Side-chain swaps in a minibinder against a galectin

The target is a galectin, or one domain of it: MKITLNGKIGEHLVTFESDLGHGAAHWQDNKPLSNTSYHIELEINDFFEWGKNITLAEKHNCSINLIDNHIVFNAKVISCEEQGLLVLSLGKDIIFIEASHSCDIGSYVSFFTTPDNVMLHPIEL

The starting binder is a 78-residue minibinder: QKKKKFYILFFLLTKKGTLYVKFREKGSSQPGYAIIPAPPLPKNASDEEIIKYMKEEAKKEGIDFIFPPDFKINRLKK

Backbone model:
């Protein structure tokens, strides 16, 4: 996923822009920031309980929105397993989340967490 | 015979021992994923043993798995 860093809101917390919208996350690298644009791998480290912090989405699109101190994702389920592991398409990126239940492949889900639970791993192509 | 190189971005191990792998093929800007059945390893196999097994299986398919330094396998919290 390609992002543009546009702010710092804590010791390791950054704000960013992408084709999917605006977010905030934990920067997972010790190197000094030499650029404003990066290719990253996105990791989400939280647990999602249906009806609390994950629901079926009303809009069938992929998006990232920073709302107050929460980051809200819309993504498509492309695989799911009996233990509630969901494989999601987030635009051209792929993310894994752990939810309380599985759901139908092809469904769109809306879920939210805090920036501390979102990890940005910069990659070199 | 030309080997394909896959950069391993993320391993997630389920309680049943199934591996969810996020990877990127060299030269691609887009990730892929794979779901790999539990390896024939002891339930208490180390990360190093699992990684070694996966590298050897990939080589049988002409694939070279490239792991980042200090790579750790992520495990489901429950």
């Amino acid at each position: 996923m390609k992002i543009t860093l546009n702010g710092k809101i804590g010791e390791h917390l950054v704000t960013f822009e992408s084709d999917l919208g605006h977010g905030a996350a934990h920067w997972q690298d010790n190197k000094p920031l030499s650029n404003t644009s990066y290719h990253i791998e996105l990791e989400i480290n939280d647990f999602f309980e249906w009806g609390k912090n994950i629901t079926l989405a009303e809009k069938h699109n992929c998006s990232i929105n920073l709302i107050d101190n929460h980051i809200v994702f819309n993504a498509k389920v492309i695989s799911c397993e009996e233990q509630g592991l969901l494989v999601l398409s987030l635009g051209k990126d792929i993310i894994f989340i752990e939810a309380s239940h599985s759901c139908d492949i092809g469904s769109y889900v809306s879920f939210f967490t805090t920036p501390d639970n979102v990890m940005l791993h910069p990659i070199e192509l | 015979q030309k080997k394909k190189k896959f950069y391993i971005l993320f391993f997630l191990l389920t309680k049943k021992g199934t591996l969810y792998v996020k990877f990127r093929e060299k030269g691609s800007s887009q990730p892929g994923y794979a779901i790999i059945p539990a390896p024939p390893l002891p339930k208490n196999a180390s990360d190093e043993e699992i990684i070694k097994y996966m590298k050897e299986e990939a080589k049988k398919e002409g694939i070279d798995f490239i792991f980042p330094p200090d790579f750790k396998i992520n495990r489901l919290k429950k």

The site lies mostly on the target's beta strands, where Ile78, Leu85, Val87, Ile94 and Phe96 form a hydrophobic patch. Acidic target residues, including Glu41, Glu43, Glu81, Asp93 and Glu98, lie around it. The binder meets this surface with Leu9, Phe10 and Leu12 on its first strand, Tyr20, Lys22 and Arg24 on its second, and Tyr33 on its third, with further contacts from its loops.

All structures and effects on binding here are computed by a model, not measured. Each mutant is compared with the parent, meaning the best design so far, and a swap is carried forward only if it improves on that parent.

The first mutant is p.Arg24Met, on the binder's second strand, where arginine rests against the target's Ile123 and Leu125. It ranks about level with the parent. Methionine finds no lasting partner, and binder Leu9 loses touch with target Glu41, which suggests that these contacts contribute little.

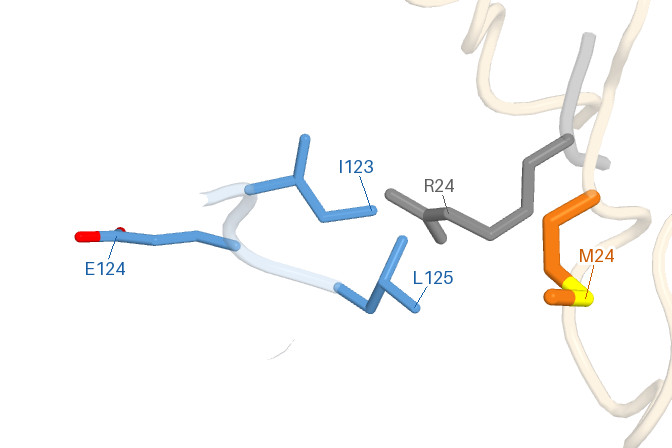
Close-up of p.Arg24Met, with the old side chain in gray, the new one in orange, and target Ile123, Glu124 and Leu125 in blue. Throughout, dashed lines are the polar contacts of just the one model drawn; the description keeps to bonds found in a majority of the models.

On the third strand, p.Tyr33Phe removes the hydroxyl from a ring that lies against the target's Ile78, Ser79, Val87, Ile94 and Phe96. The predicted effect is neutral. Phenylalanine covers the same residues, so the ring probably does the work without much help from the hydroxyl.

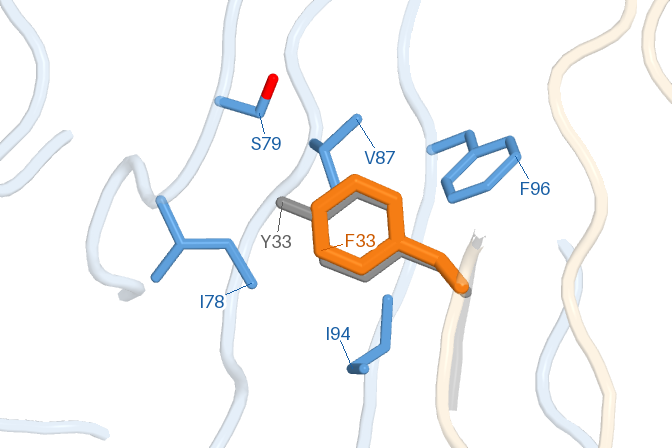
The p.Tyr33Phe swap beside target Ile78, Ser79, Val87, Ile94 and Phe96.

The swap p.Gln30Glu puts a negative charge on a loop residue that touches the target's Lys92. Predicted binding hardly moves. Although the opposite charges could pair, the glutamate only grazes the lysine. Charges on loops are often well solvated and may gain little by meeting.

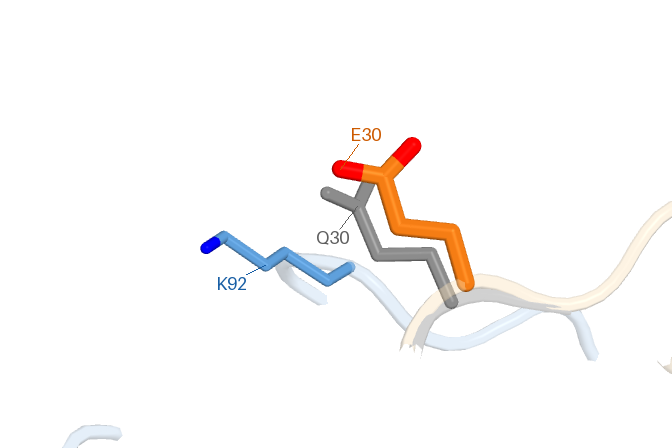
The p.Gln30Glu swap with target Lys92.

In another binder loop, p.Lys15Glu reverses the charge of a residue with no stable contact on the target. This mutant ties with the parent in silico. The glutamate hydrogen-bonds to target Gln83, binder Lys22 gains a bond to the backbone of target Leu42, and binder Ser29 meets target Leu125, while binder Leu12 leaves target Phe96. These changes may cancel, or each may be minor.

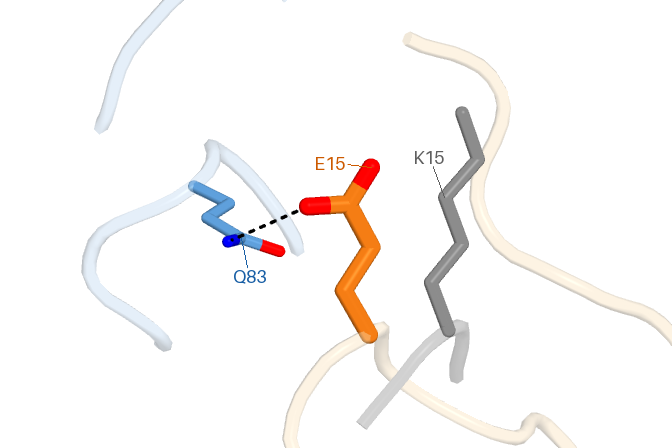
The p.Lys15Glu swap with target Gln83.

With p.Leu9Phe, a first-strand residue lying against the target's Glu41 becomes larger and aromatic. The ranking is essentially unchanged. Phenylalanine keeps that contact and reaches target Ile123, and binder Arg24 forms a salt bridge with target Glu41. The contacts do not explain why these additions bring no benefit.

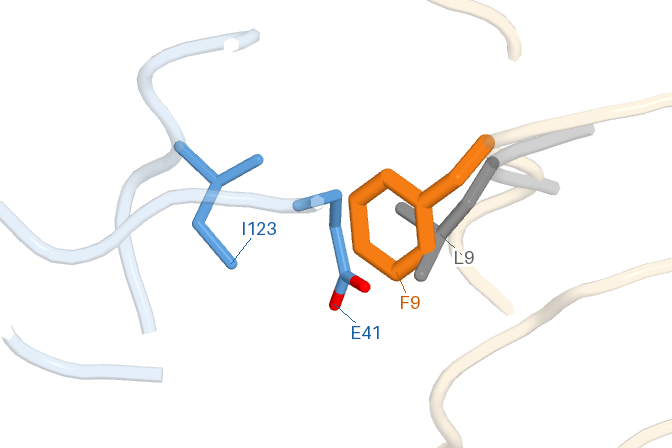
Close-up of p.Leu9Phe with target Glu41 and Ile123.

The loop swap p.Lys16Arg keeps the positive charge on a residue that just brushes the target's Gln83. It is predicted to leave binding much as it is. Arginine skims target Glu82 instead, and neither side chain seems engaged enough to matter.

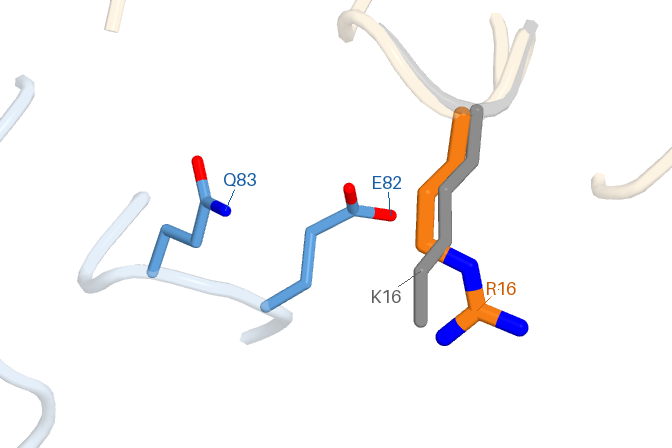
The p.Lys16Arg swap near target Glu82 and Gln83.

Near the binder's C terminus, p.Lys77Tyr replaces a loop lysine that hydrogen-bonds to the target's Asn45. The mutant ranks alongside the parent. Tyrosine makes no persistent contact, so the lost bond appears dispensable, as is common for polar groups that can bond to water instead.

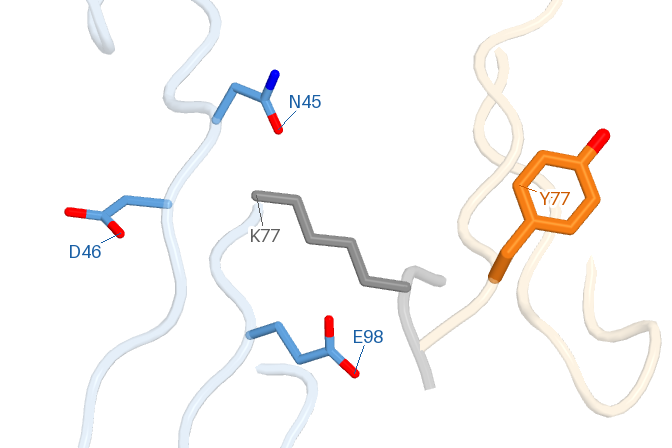
The p.Lys77Tyr swap with target Asn45, Asp46 and Glu98.

At the same position, p.Lys77Arg exchanges the lysine bonded to target Asn45 for a side chain with more hydrogen-bond donors. The predicted effect is negligible. Arginine keeps the bond, lies against target Asp46 and bonds to its backbone, while its own backbone bonds to target Glu98. Since neither removing nor adding contacts registers, this side chain probably matters little, and the starting design remains the parent.

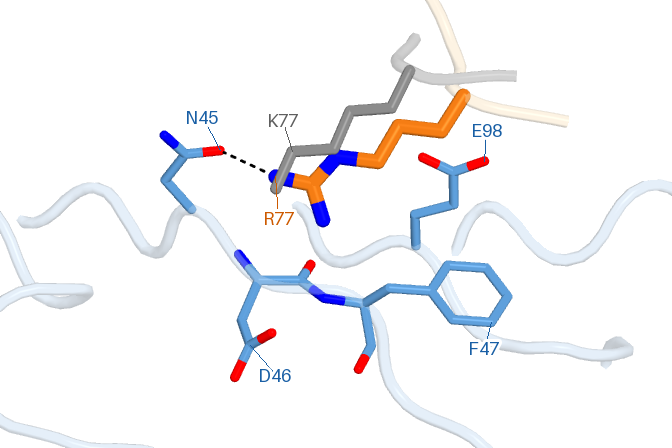
The p.Lys77Arg swap with target Asn45, Asp46, Phe47 and Glu98.

The mutant p.Tyr33Trp enlarges the ring that covers the target's Ile78, Ser79, Val87, Ile94 and Phe96. In silico, it performs much like the parent. Tryptophan touches the same residues, suggesting that there is room for a bigger ring but little more for it to gain.

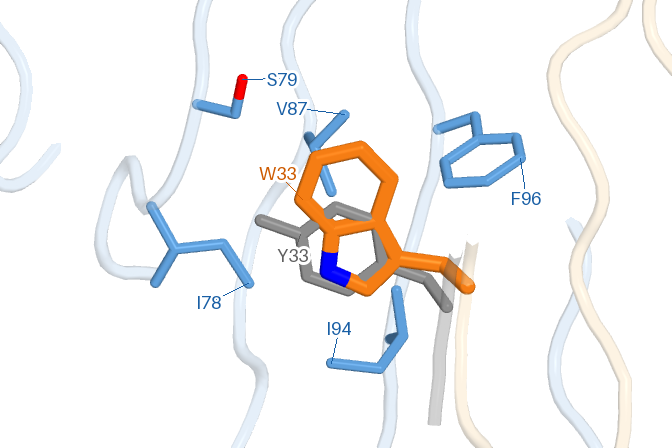
Close-up of p.Tyr33Trp with target Ile78, Ser79, Val87, Ile94 and Phe96.

Next, p.Gln30Gly removes the loop side chain that leans on the target's Lys92. No appreciable change in binding is predicted. Glycine makes only glancing contact with that lysine, and binder Ile35 picks up target Glu81. Together with the glutamate result, this suggests that the interface asks little of binder position 30.

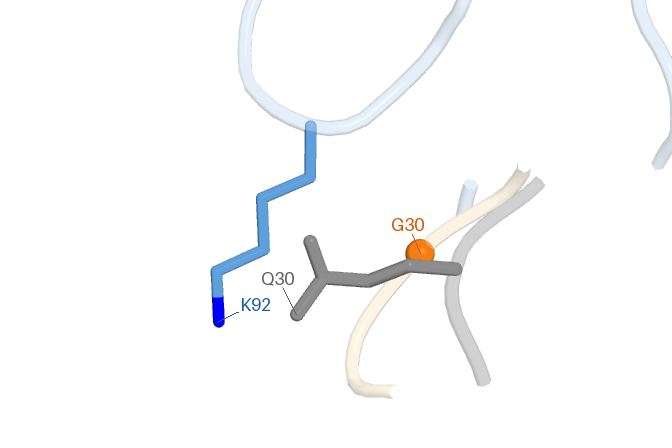
The p.Gln30Gly swap beside target Lys92.

On the first strand, p.Leu12Phe puts a ring in place of a leucine that touches the target's Leu85 and Phe96. The swap is predicted to boost binding, and this mutant becomes the parent. Phenylalanine has the same partners and may fill the space against them more fully. Nearby, binder Thr14 now touches and hydrogen-bonds to target Glu82, and binder Tyr20 bonds to that residue's backbone, so part of the gain may be indirect.

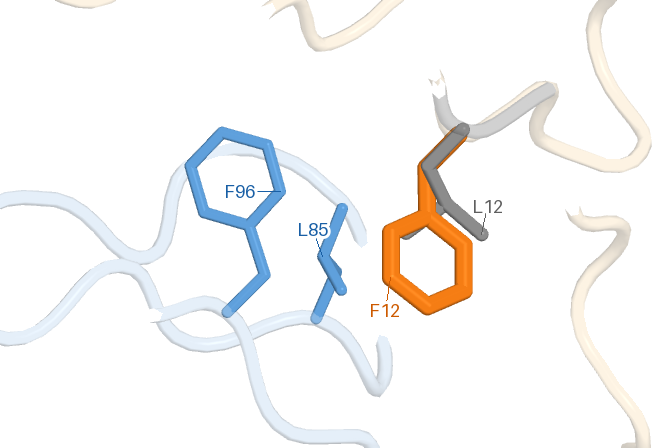
The p.Leu12Phe swap with target Leu85 and Phe96.

The swap p.Lys22Thr shortens a second-strand residue and removes its charge. In the parent, this lysine forms a salt bridge with target Asp93, hydrogen-bonds to the backbone of target Ile94, and lies along that residue and target Phe96. The mutant ranks far worse and is dropped. The model can no longer place the binder reliably, so there are no new contacts to read. Threonine probably cannot replace a side chain that supplies both a long hydrocarbon stem and a charged tip.

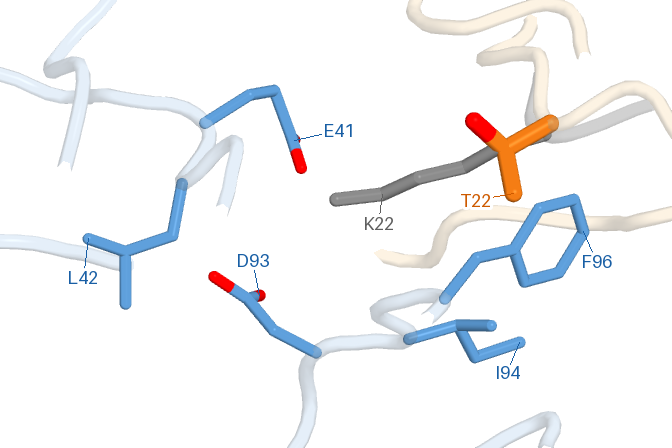
The site of p.Lys22Thr, with target Glu41, Leu42, Asp93, Ile94 and Phe96.

With p.Phe12Trp, the newly installed ring against the target's Leu85 and Phe96 grows again. The predicted effect is strongly negative, and phenylalanine stays. No trustworthy arrangement of the complex emerges. One reading of the series is that the space here is limited: leucine underfills it, phenylalanine fits, and tryptophan is too bulky.

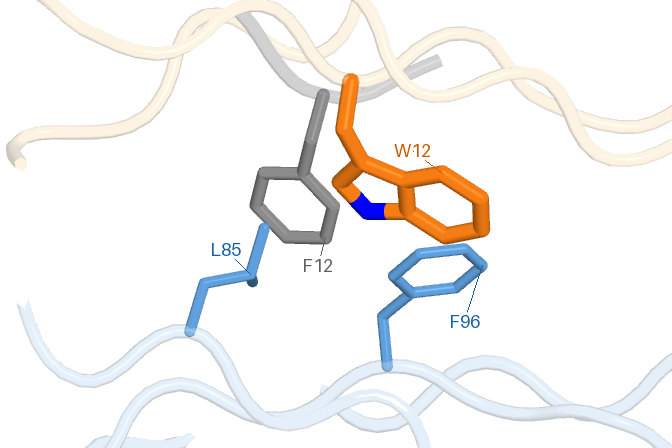
The site of p.Phe12Trp, with target Leu85 and Phe96.

The swap p.Tyr33Phe now recurs in the parent carrying Phe12, where the tyrosine still covers target Ile78, Ser79, Val87, Ile94 and Phe96. It ranks about the same and is not kept. The ring's partners are unchanged. Elsewhere, binder Thr14 and Tyr20 give up hydrogen bonds to target Glu82 and touch target Glu81, while binder Lys16 forms a salt bridge with Glu82. This acidic target loop seems to allow alternative arrangements of similar value.

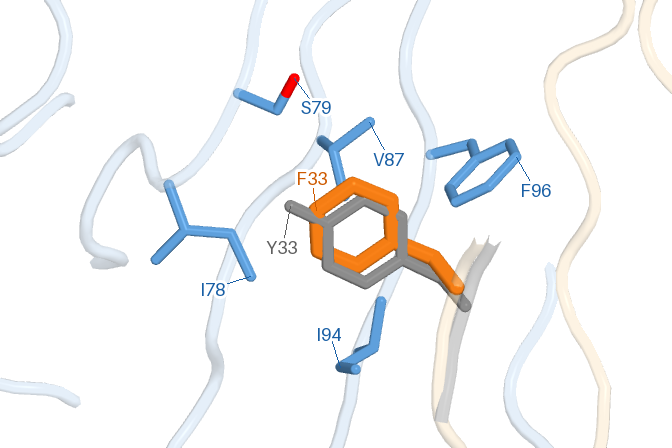
The p.Tyr33Phe swap again, with target Ile78, Ser79, Val87, Ile94 and Phe96.

On the second strand, p.Tyr20Lys replaces a ring that contacts the target's Glu82, Leu85, Val87 and Phe96 and hydrogen-bonds to the Glu82 backbone. The mutant underperforms in silico, so tyrosine is retained. Lysine forms a salt bridge with target Glu81, bonds to target Ser79 and still touches Phe96, but leaves Leu85 and Val87. Among other shifts, binder Thr14 loses target Glu82 and binder Tyr33 loses target Ile78. The new polar contacts apparently fail to repay the lost packing and bonds.

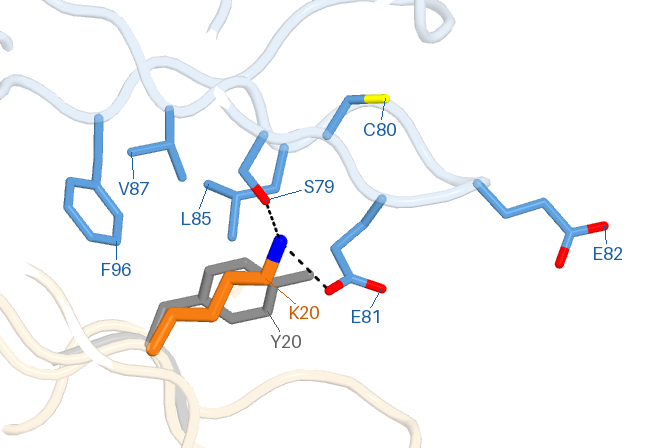
The p.Tyr20Lys swap among target Ser79, Glu81, Glu82, Leu85, Val87 and Phe96.

Back on the first strand, p.Leu9Ala trims the leucine beside the target's Glu41 to a methyl group. It outperforms the parent by a wide margin in silico and takes its place. Alanine still touches Glu41, and the neighbouring binder Phe10 now reaches target Glu41 and His121. Binder Ile35 also meets target Glu81, while binder Gln30 leaves target Lys92. A small side chain may let the strand settle in a way that neither leucine nor phenylalanine permits.

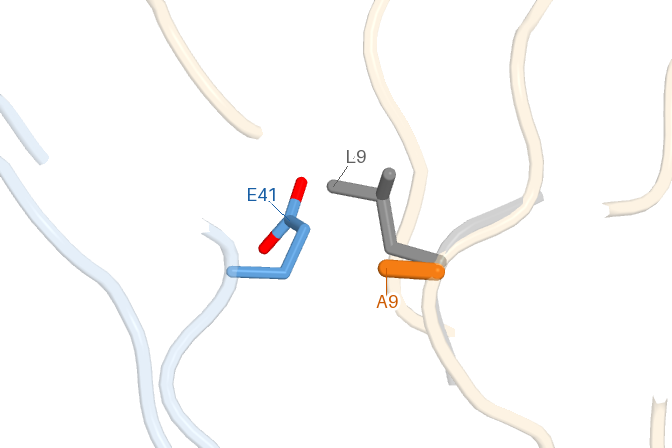
Close-up of p.Leu9Ala with target Glu41.

In the binder's C-terminal loop, p.Leu76Val shortens a side chain that sits against the target's Leu85 and Glu98. The swap is predicted to diminish binding and is not kept. Valine only brushes those residues and target Gly84. Binder Phe10 loses target His121, binder Asn74 loses its bond to target Glu43, and binder Ser29 replaces Arg24 against target Leu125. Leucine's extra reach probably helps seat this end of the binder.

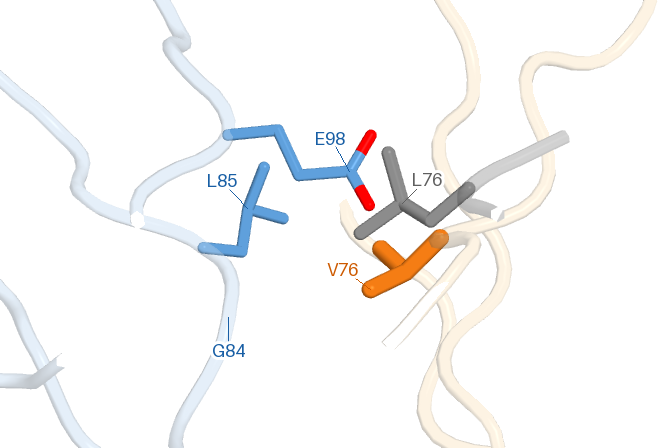
The p.Leu76Val swap with target Gly84, Leu85 and Glu98.

The best design overall is p.Leu9Ala + p.Leu12Phe, which ranks far better than the start and has a confidently predicted interface. Its sequence is: QKKKKFYIAFFFLTKKGTLYVKFREKGSSQPGYAIIPAPPLPKNASDEEIIKYMKEEAKKEGIDFIFPPDFKINRLKK

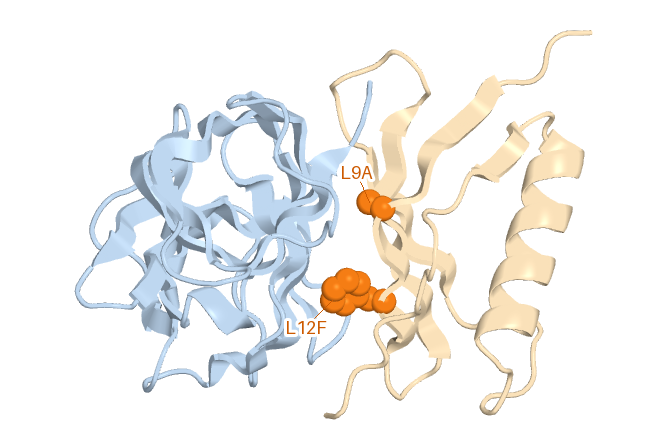
The whole final complex, with the target in pale blue, the binder in pale orange, and the side chains of p.Leu9Ala + p.Leu12Phe as orange spheres.

The predictions favor a binder that covers the target's hydrophobic patch with side chains of well-matched size. On the binder, that means phenylalanine at position 12 against target Leu85 and Phe96, tyrosine at 20, and leucine at 76. Binder position 33 accepts tyrosine, phenylalanine or tryptophan, though only aromatic residues are tested there. Lysine is favored at binder position 22, where it combines packing with a backbone hydrogen bond and, in the final design, salt bridges to target Glu41 and Asp93. At binder position 9 the preference is for a small alanine, probably because it lets Phe10 engage more fully.

The changes to avoid in the binder, according to the predictions, are tryptophan at 12, shortening to threonine at 22 or valine at 76, and trading the ring at 20 for lysine. The swaps tried at binder positions 15, 16, 24, 30 and 77 make little difference, even when they add hydrogen bonds. The modelled interface rewards a close fit along the strands, with binder Lys22 in place, more than extra polar contacts from the loops.